The binder covered a patch of helices and loops, part nonpolar and part charged, on BrxF, a P-loop-containing protein of the BREX-3 system from Chloroflexota. All structures and binding effects described here came from prediction, not from experiment.

Target sequence: MMKTLQDALRDRIEHAPQQYHRLIIVLNPNIQAIDFDIKDLVNQLGSGYINLGLELSQMLLDLTERQRALKLPQLVDQIINRFDGNSVLLDHIEILFEPELRQDPLRLLQGLSRNKIIIVMWNGLITKGYLTYAVPEHPEYRRYPIGDLNIISLLDYSN

Starting binder, an 87-residue minibinder: MSKEEKERILEEIVEEVAEEVLEELKEVGDRVLAKILSYQFEEKLREAIAKILKERGMSEEFSKEIMNLIDEKFREVMERLYEVFAQ

Predicted complex (target, then binder):
Amino acid sequence: MMKTLQDALRDRIEHAPQQYHRLIIVLNPNIQAIDFDIKDLVNQLGSGYINLGLELSQMLLDLTERQRALKLPQLVDQIINRFDGNSVLLDHIEILFEPELRQDPLRLLQGLSRNKIIIVMWNGLITKGYLTYAVPEHPEYRRYPIGDLNIISLLDYSN
Amino acid sequence: MSKEEKERILEEIVEEVAEEVLEELKEVGDRVLAKILSYQFEEKLREAIAKILKERGMSEEFSKEIMNLIDEKFREVMERLYEVFAQ
Repeated sequence: MMKTLQDALRDRIEHAPQQYHRLIIVLNPNIQAIDFDIKDLVNQLGSGYINLGLELSQMLLDLTERQRALKLPQLVDQIINRFDGNSVLLDHIEILFEPELRQDPLRLLQGLSRNKIIIVMWNGLITKGYLTYAVPEHPEYRRYPIGDLNIISLLDYSN
Repeated sequence: MSKEEKERILEEIVEEVAEEVLEELKEVGDRVLAKILSYQFEEKLREAIAKILKERGMSEEFSKEIMNLIDEKFREVMERLYEVFAQ
């Protein structure tokens, strides 16, 4: 029998401190439906749950366009560090991909995961050895070689 | 009014609010600001619906269903906003 998603996440969290980037990517290729409550699941694992889009929206609202781009990395860092535990899950990361914010979302998350385990919900696909976000025609499109990225696909656990 | 009709009305309100939010945000010239506001409108709707669910003693099953509907509709708002501003 295959392990549950919870068991898989527990194993990845346990081994993450041995890696240079402690980033675990939970790939959700079907953005319309998940049949589990990710917030409850990670709380049972002792991880914090963060709606990153919501938290950033509260911090970015009163900033100028230039200030948003310049401050975004430190704002995400501040949000993550509000949680005292060893790991956090970031949900709703789509704002990181906005071109005007001038971030490389994967590089940003990898850098922030040096000292804290970060689990990220990634609404995208793996295609021919690449992790993608959006589609090629979309200005938010990103494409990364999967290499040694730590990825769990929700398709392997959908029942 | 039956409980089933009250549930259907709440679902219609969620759908209508999401569409109204999209129409308002299309007029925001700043794409990042529009996404920021979309998250804030979603949270306010979520808070309002949660209060109604508690006050009316709605079932746990319906409460989960309508919270999932809010999530679904505002993910669609986010996707639709970028398409509007890509042109």

The binder lay on the target mainly through its second helix. There, Arg31 and Lys35 formed salt bridges with target Glu98, Ile36 rested on target Ser57, Leu60 and Leu61, and Tyr39 hydrogen-bonded to target Glu94. Each design added mutations to the incumbent, the best binder so far.

Design 1 carried V32Y, L37E and Y82R, and there was reason to expect much weaker binding. The complex could not be modelled with confidence. Binder Val32 had sat against target Glu98 and Leu101, Leu37 had grazed target Leu61, and Tyr82, on the third helix, had leaned on target His138. Added bulk at 32 or new charges at the other sites could each have been responsible.

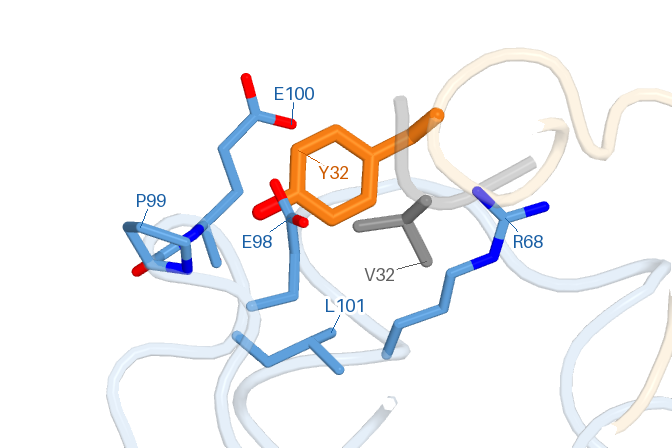
V32Y overlaid on the earlier pose near target Arg68, Glu98 and Leu101, with the old side chain gray, the new one orange and target residues blue. Each close-up shows one of several predicted models, with close polar atoms joined by dashes; a bond that most other predictions lack is treated as absent in the text.

Design 2, with V32R and Y39W, likely lost to the incumbent on predicted binding by a wide margin. No reliable pose emerged. Binder Tyr39 had fitted among target Gly53, Leu54, Ser57, His92 and Glu94, where a larger ring may have lacked room. Arginine at 32 also put a long, charged chain in place of a compact nonpolar one.

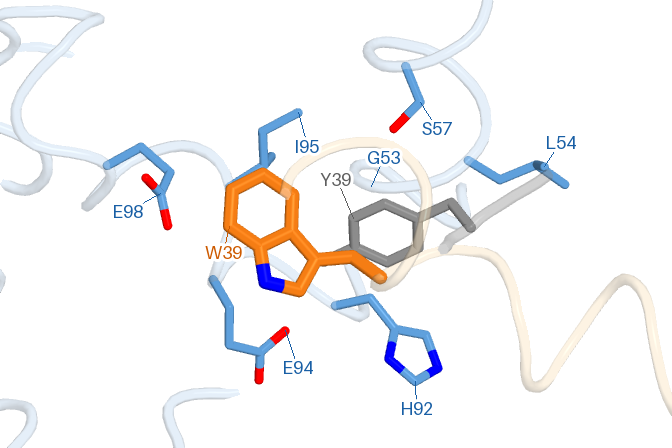
Y39W among target Gly53, Leu54, Ser57, His92 and Glu94.

Design 3 combined I36W, E43D and R75M and was predicted to underperform the incumbent badly. Its placement on the target was uncertain. Tryptophan may have overfilled the site of binder Ile36 beside target Leu60 and Leu61. However, aspartate also shortened the side chain that had reached target Leu54, and methionine removed a charge near target Asp91.

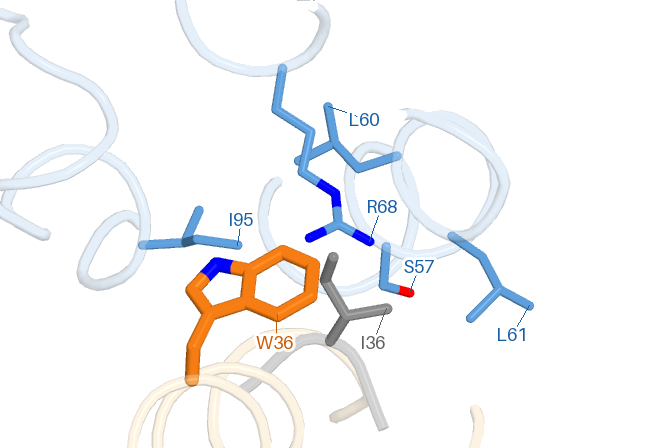
I36W superimposed on the earlier pose beside target Ser57, Leu60 and Leu61.

Design 4, the R31K and L37M form, was expected to grip the target less tightly. Binder Lys31 only brushed target Glu98 and Glu100, without arginine's salt bridge. Met37 found no lasting contact, and binder Tyr39 stopped packing against target Glu94. Positive charge alone seemed insufficient at 31, perhaps because arginine's longer reach and broad guanidinium group suited the carboxylate better.

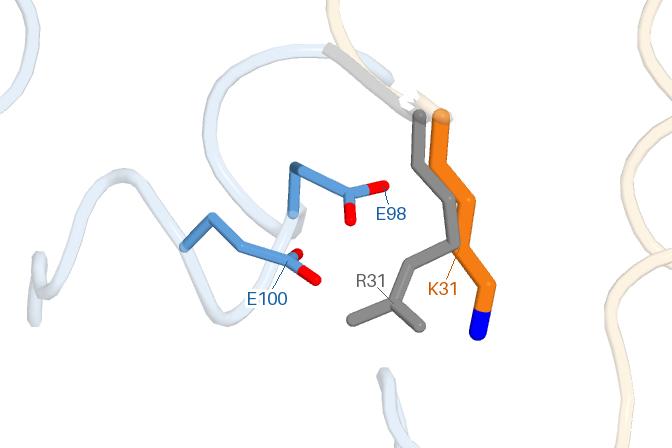
R31K near target Glu98 and Glu100.

Design 5 introduced R31N, V32K and E79G, which were expected to weaken binding greatly. The prediction gave no dependable pose. Asparagine could not supply the charge that binder Arg31 had offered target Glu98, and glycine at 79 may have loosened the third helix. Every replacement of Val32 had now accompanied a lost pose, though always alongside other mutations.

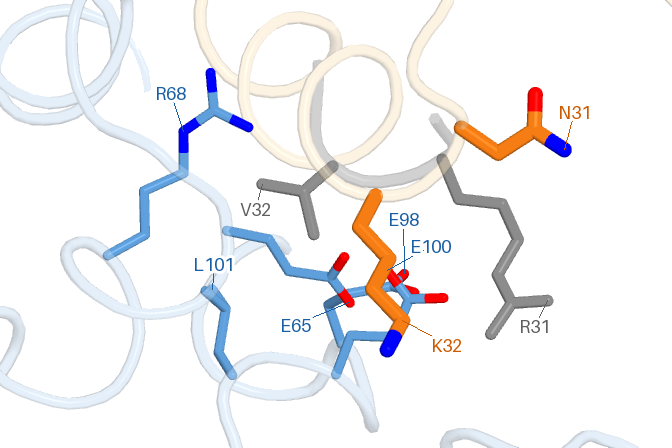
V32K and R31N laid onto the earlier pose near target Arg68, Glu98, Glu100 and Leu101.

Design 6 brought Q40F, R75F and Y82R, and the model put it far behind the incumbent on binding. The binder had no trustworthy position on the target. Phenylalanine could not reproduce the hydrogen bond from binder Gln40 to the backbone of target Ser57, and Y82R removed the ring beside target His138. Arg75 had made only glancing contacts, and the effects could not be separated.

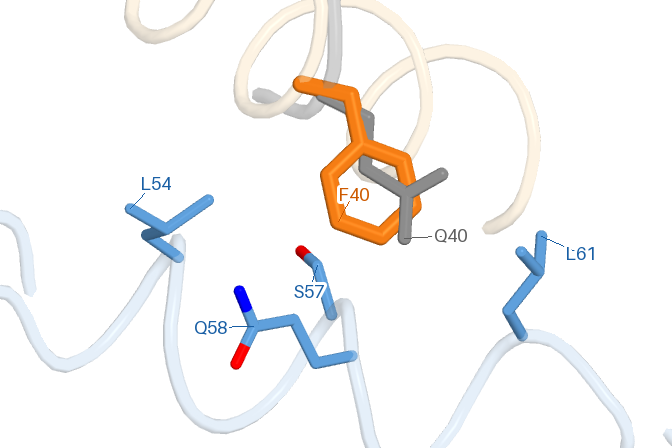
Q40F beside target Leu54, Ser57, Gln58 and Leu61.

Design 7 paired R31H with K35N and fell far short of the incumbent in prediction. Binder His31 only skimmed target Glu98, while Asn35 made a hydrogen bond to it in place of lysine's salt bridges to target Glu98 and Glu140. Binder Tyr39 also lost its hold on target Glu94. Short, largely neutral side chains appeared to be poor partners for this acidic patch.

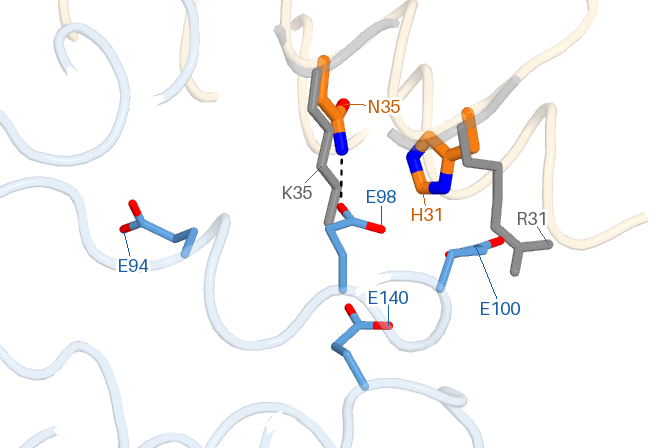
R31H and K35N near target Glu94, Glu98, Glu100 and Glu140.

Design 8, the L33M and D71S form, had a weaker predicted grip. Binder Leu33 had been in faint contact with target Leu61 and Arg68, and methionine settled against Leu61. Ser71 gave up aspartate's light touch on target His92, and binder Tyr39 no longer packed against target Ser57 or Glu94. The extra nonpolar contact at 33 apparently did not make up for these losses.

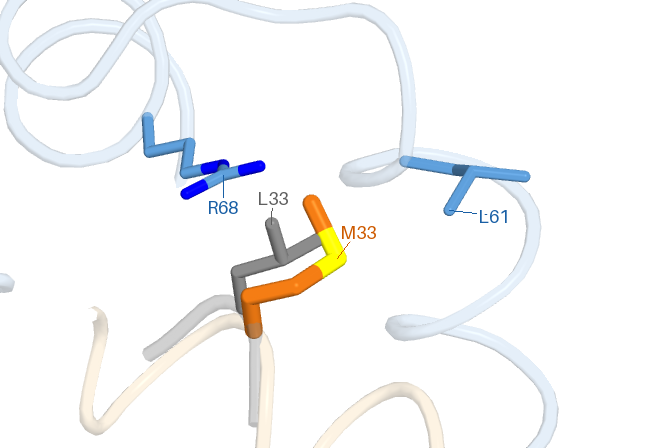
L33M next to target Leu61 and Arg68.

Design 9 made L33D and Y39F, and there was reason to expect much stronger binding. Binder Asp33 formed a salt bridge with target Arg68, while binder Asp30 gave up its own. Phe39, lacking the hydroxyl that had bonded to target Glu94, lay against target Gly53 and Ile95. Binder Leu37 now packed against target Leu61, and Gln40 against target Ser57. A better-placed acid and a ring free to favor nonpolar neighbors may both have helped, but neither was tested alone. This design became the incumbent.

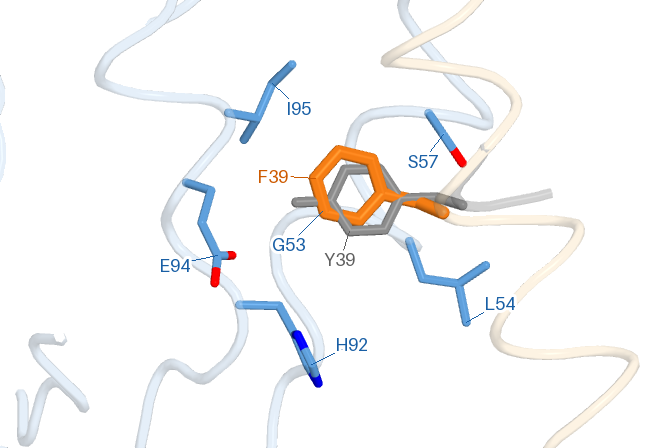
Y39F among target Gly53, Ser57, Glu94 and Ile95.

Design 10, with I36N and E43L, likely lost heavily to the new incumbent on predicted binding. Its pose could not be established. Binder Ile36 had been nested among target Ser57, Leu60, Leu61 and Arg68, where a polar amide would probably shed water for little return. Leucine replaced the glutamate resting on target Leu54, with unknown effect.

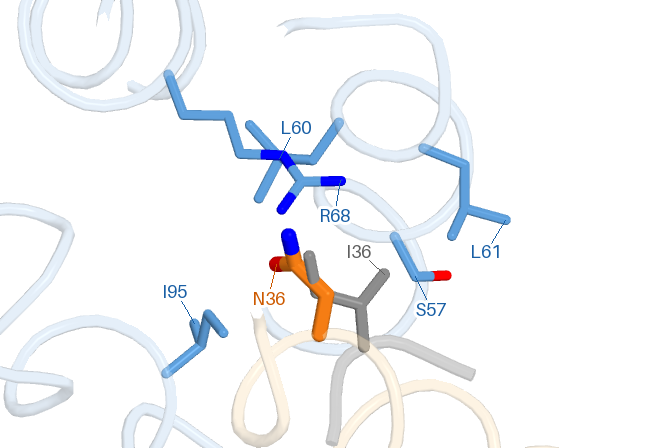
I36N overlaid on the earlier pose among target Ser57, Leu60, Leu61 and Arg68.

Design 11 combined E42M, K64R and E79D and outperformed the incumbent in prediction. Binder Met42 packed against target His92, which glutamate had hardly reached. On the third helix, Arg64 stayed against target Asp35 and Phe36 without lysine's backbone hydrogen bond, and Asp79 kept the hydrogen bond to target His138. Binder Lys35 gained packing against target Glu98. Methionine's flexible, nonpolar chain on the histidine ring was a plausible contributor, though not an isolated one. All three mutations were carried forward.

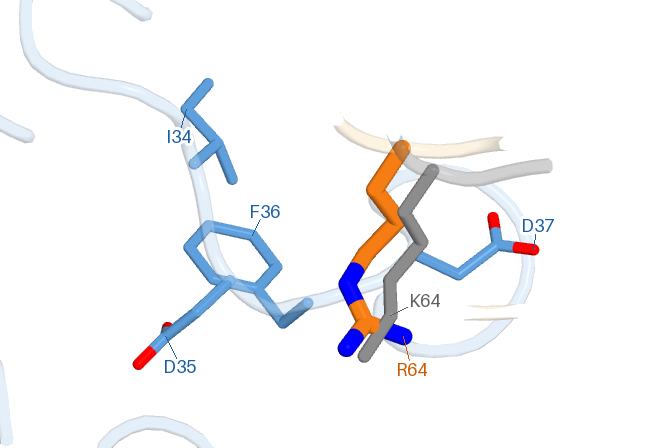
K64R beside target Ile34, Asp35, Phe36 and Asp37.

Design 12, the I36F and S63Y form, was modelled as holding the target far less tightly. The pose shifted. Binder Phe36 left target Ser57 and Leu61 and reached Ile95, Glu98 and Leu101. Binder Arg31 lost its salt bridge to target Glu98, and Val32 came away from target Glu98 and Glu100. Position 63 had no stable target contact before or after, so any effect there was presumably indirect.

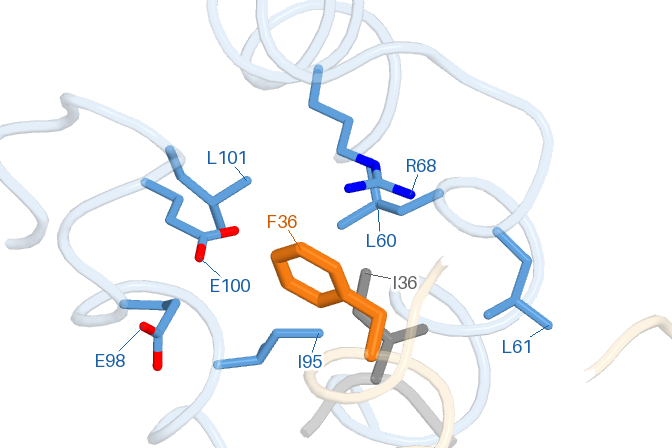
I36F among target Leu60, Arg68, Ile95, Glu98 and Leu101.

Design 13 tested I36F, S63Y and D71N, which were predicted to make binding much weaker. This time no credible pose was found. It differed from Design 12 only at binder position 71, where aspartate had packed against target His92, suggesting that the acid helped keep the binder seated.

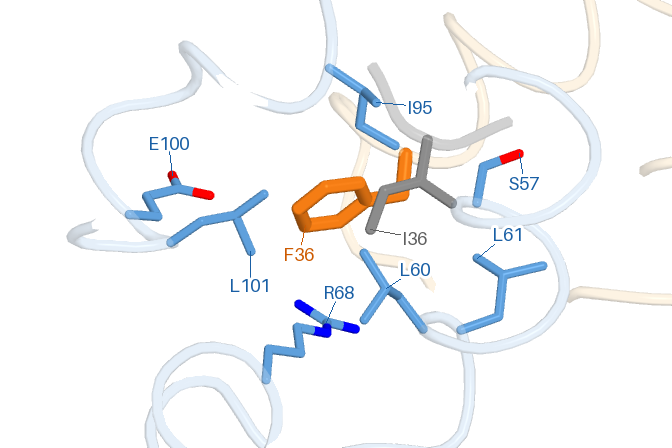
I36F near target Ser57, Leu60, Leu61, Arg68 and Ile95.

Design 14 used I36F and D71N, and its computed binding trailed the incumbent's by far. The binder moved, with Phe36 against target Leu60, Arg68 and Ile95, and Asn71 scarcely meeting target His92. Binder Arg75 gained a salt bridge to target Glu140, but Arg31 and Val32 lost the same interactions as in Design 12. Tyr63 was therefore not needed for a large drop.

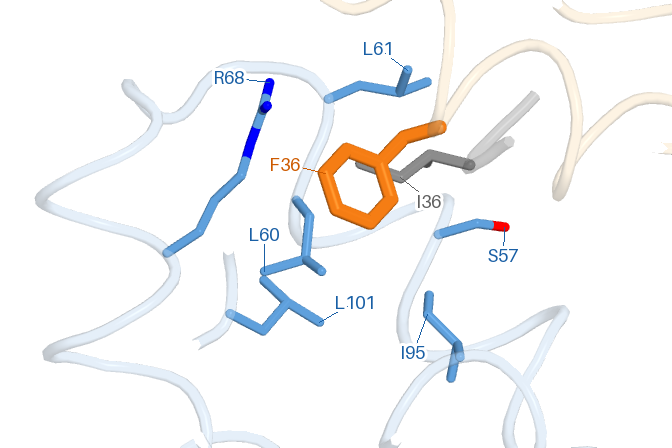
I36F alongside target Leu60, Arg68 and Ile95.

Design 15 paired I36F with R56A and was predicted to perform about like the incumbent, which was retained. Binder Phe36 kept isoleucine's contacts with target Ser57, Leu60, Leu61 and Arg68 and added Ile95. Position 56 stayed clear of the target. Phenylalanine could thus be accommodated, so the earlier drops probably depended on S63Y or D71N, alone or together with the ring, although compensation by R56A was not excluded.

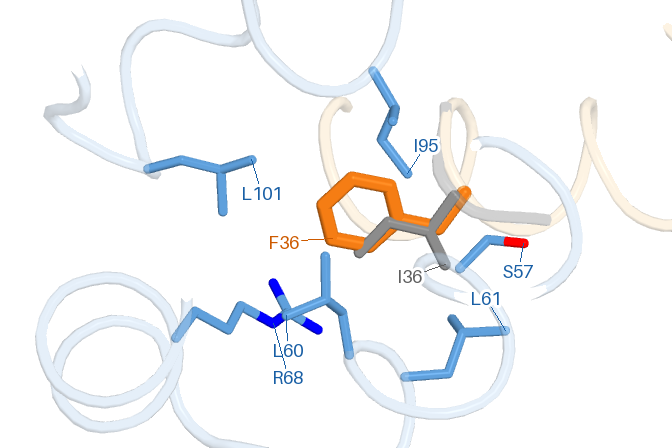
I36F with target Ser57, Leu60, Leu61, Arg68 and Ile95.

Design 16, the V21H, M42A and S63Y form, had a much weaker predicted grip. Binder Ala42 lost methionine's contact with target His92, and a new hydrogen bond from binder Glu43 to target Asn51 did not appear to compensate. Neither 21 nor 63 engaged the target, so contacts could not explain their part. They may have disturbed the binder's own fold.

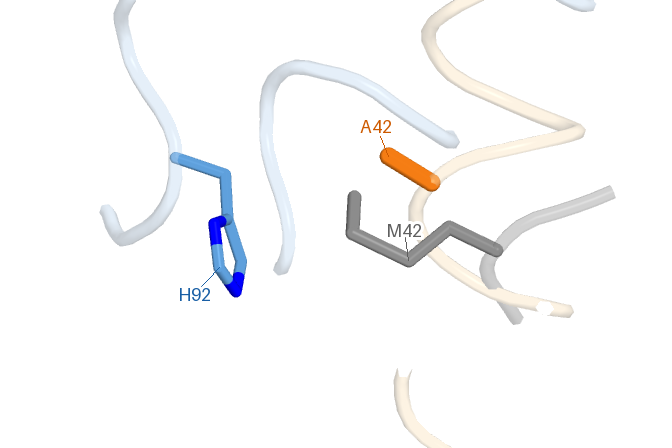
M42A next to target His92.

The best binder overall was Design 11, which carried L33D, Y39F, E42M, K64R and E79D. Its interface was modelled confidently, and its predicted binding was far better than the starting binder's.

Final sequence: MSKEEKERILEEIVEEVAEEVLEELKEVGDRVDAKILSFQFMEKLREAIAKILKERGMSEEFSREIMNLIDEKFREVMDRLYEVFAQ

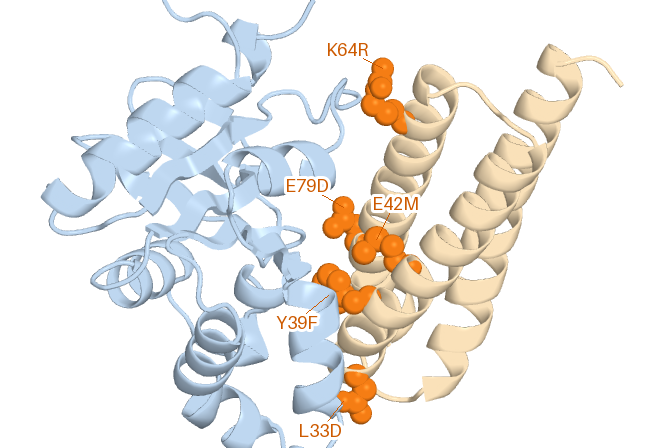
The final complex, with the target pale blue, the binder pale orange and side chains that differ from the start as orange spheres.

The predictions favored a second helix with a nonpolar center and matched charges at one end. Binder Arg31 and Lys35 supplied long, basic side chains for target Glu98, with Lys35 also reaching Glu140. Between them, Val32 stayed compact and Asp33 paired with target Arg68. The center called for isoleucine, or in one context phenylalanine, at 36 against target Leu60 and Leu61, with Leu37 alongside, Phe39 against target Gly53 and Ile95, and Met42 on target His92. Binder Gln40 hydrogen-bonded to target Ser57, and Glu43 rested on target Leu54.

The third helix extended the interface, with Arg64 and Asn68 on the target loop from Ala33 to Phe36, Asp71 on target His92, Met78 on target Glu94, and Asp79 and Tyr82 at target His138.

Since mutations always came in groups, the warnings were tentative. The predictions disfavored designs that shortened or neutralized binder residues 31 and 35, enlarged 32, put tryptophan at 36 or 39, made 36 polar, trimmed 42 to alanine, placed tyrosine at 63, or gave up Asp71 or Tyr82.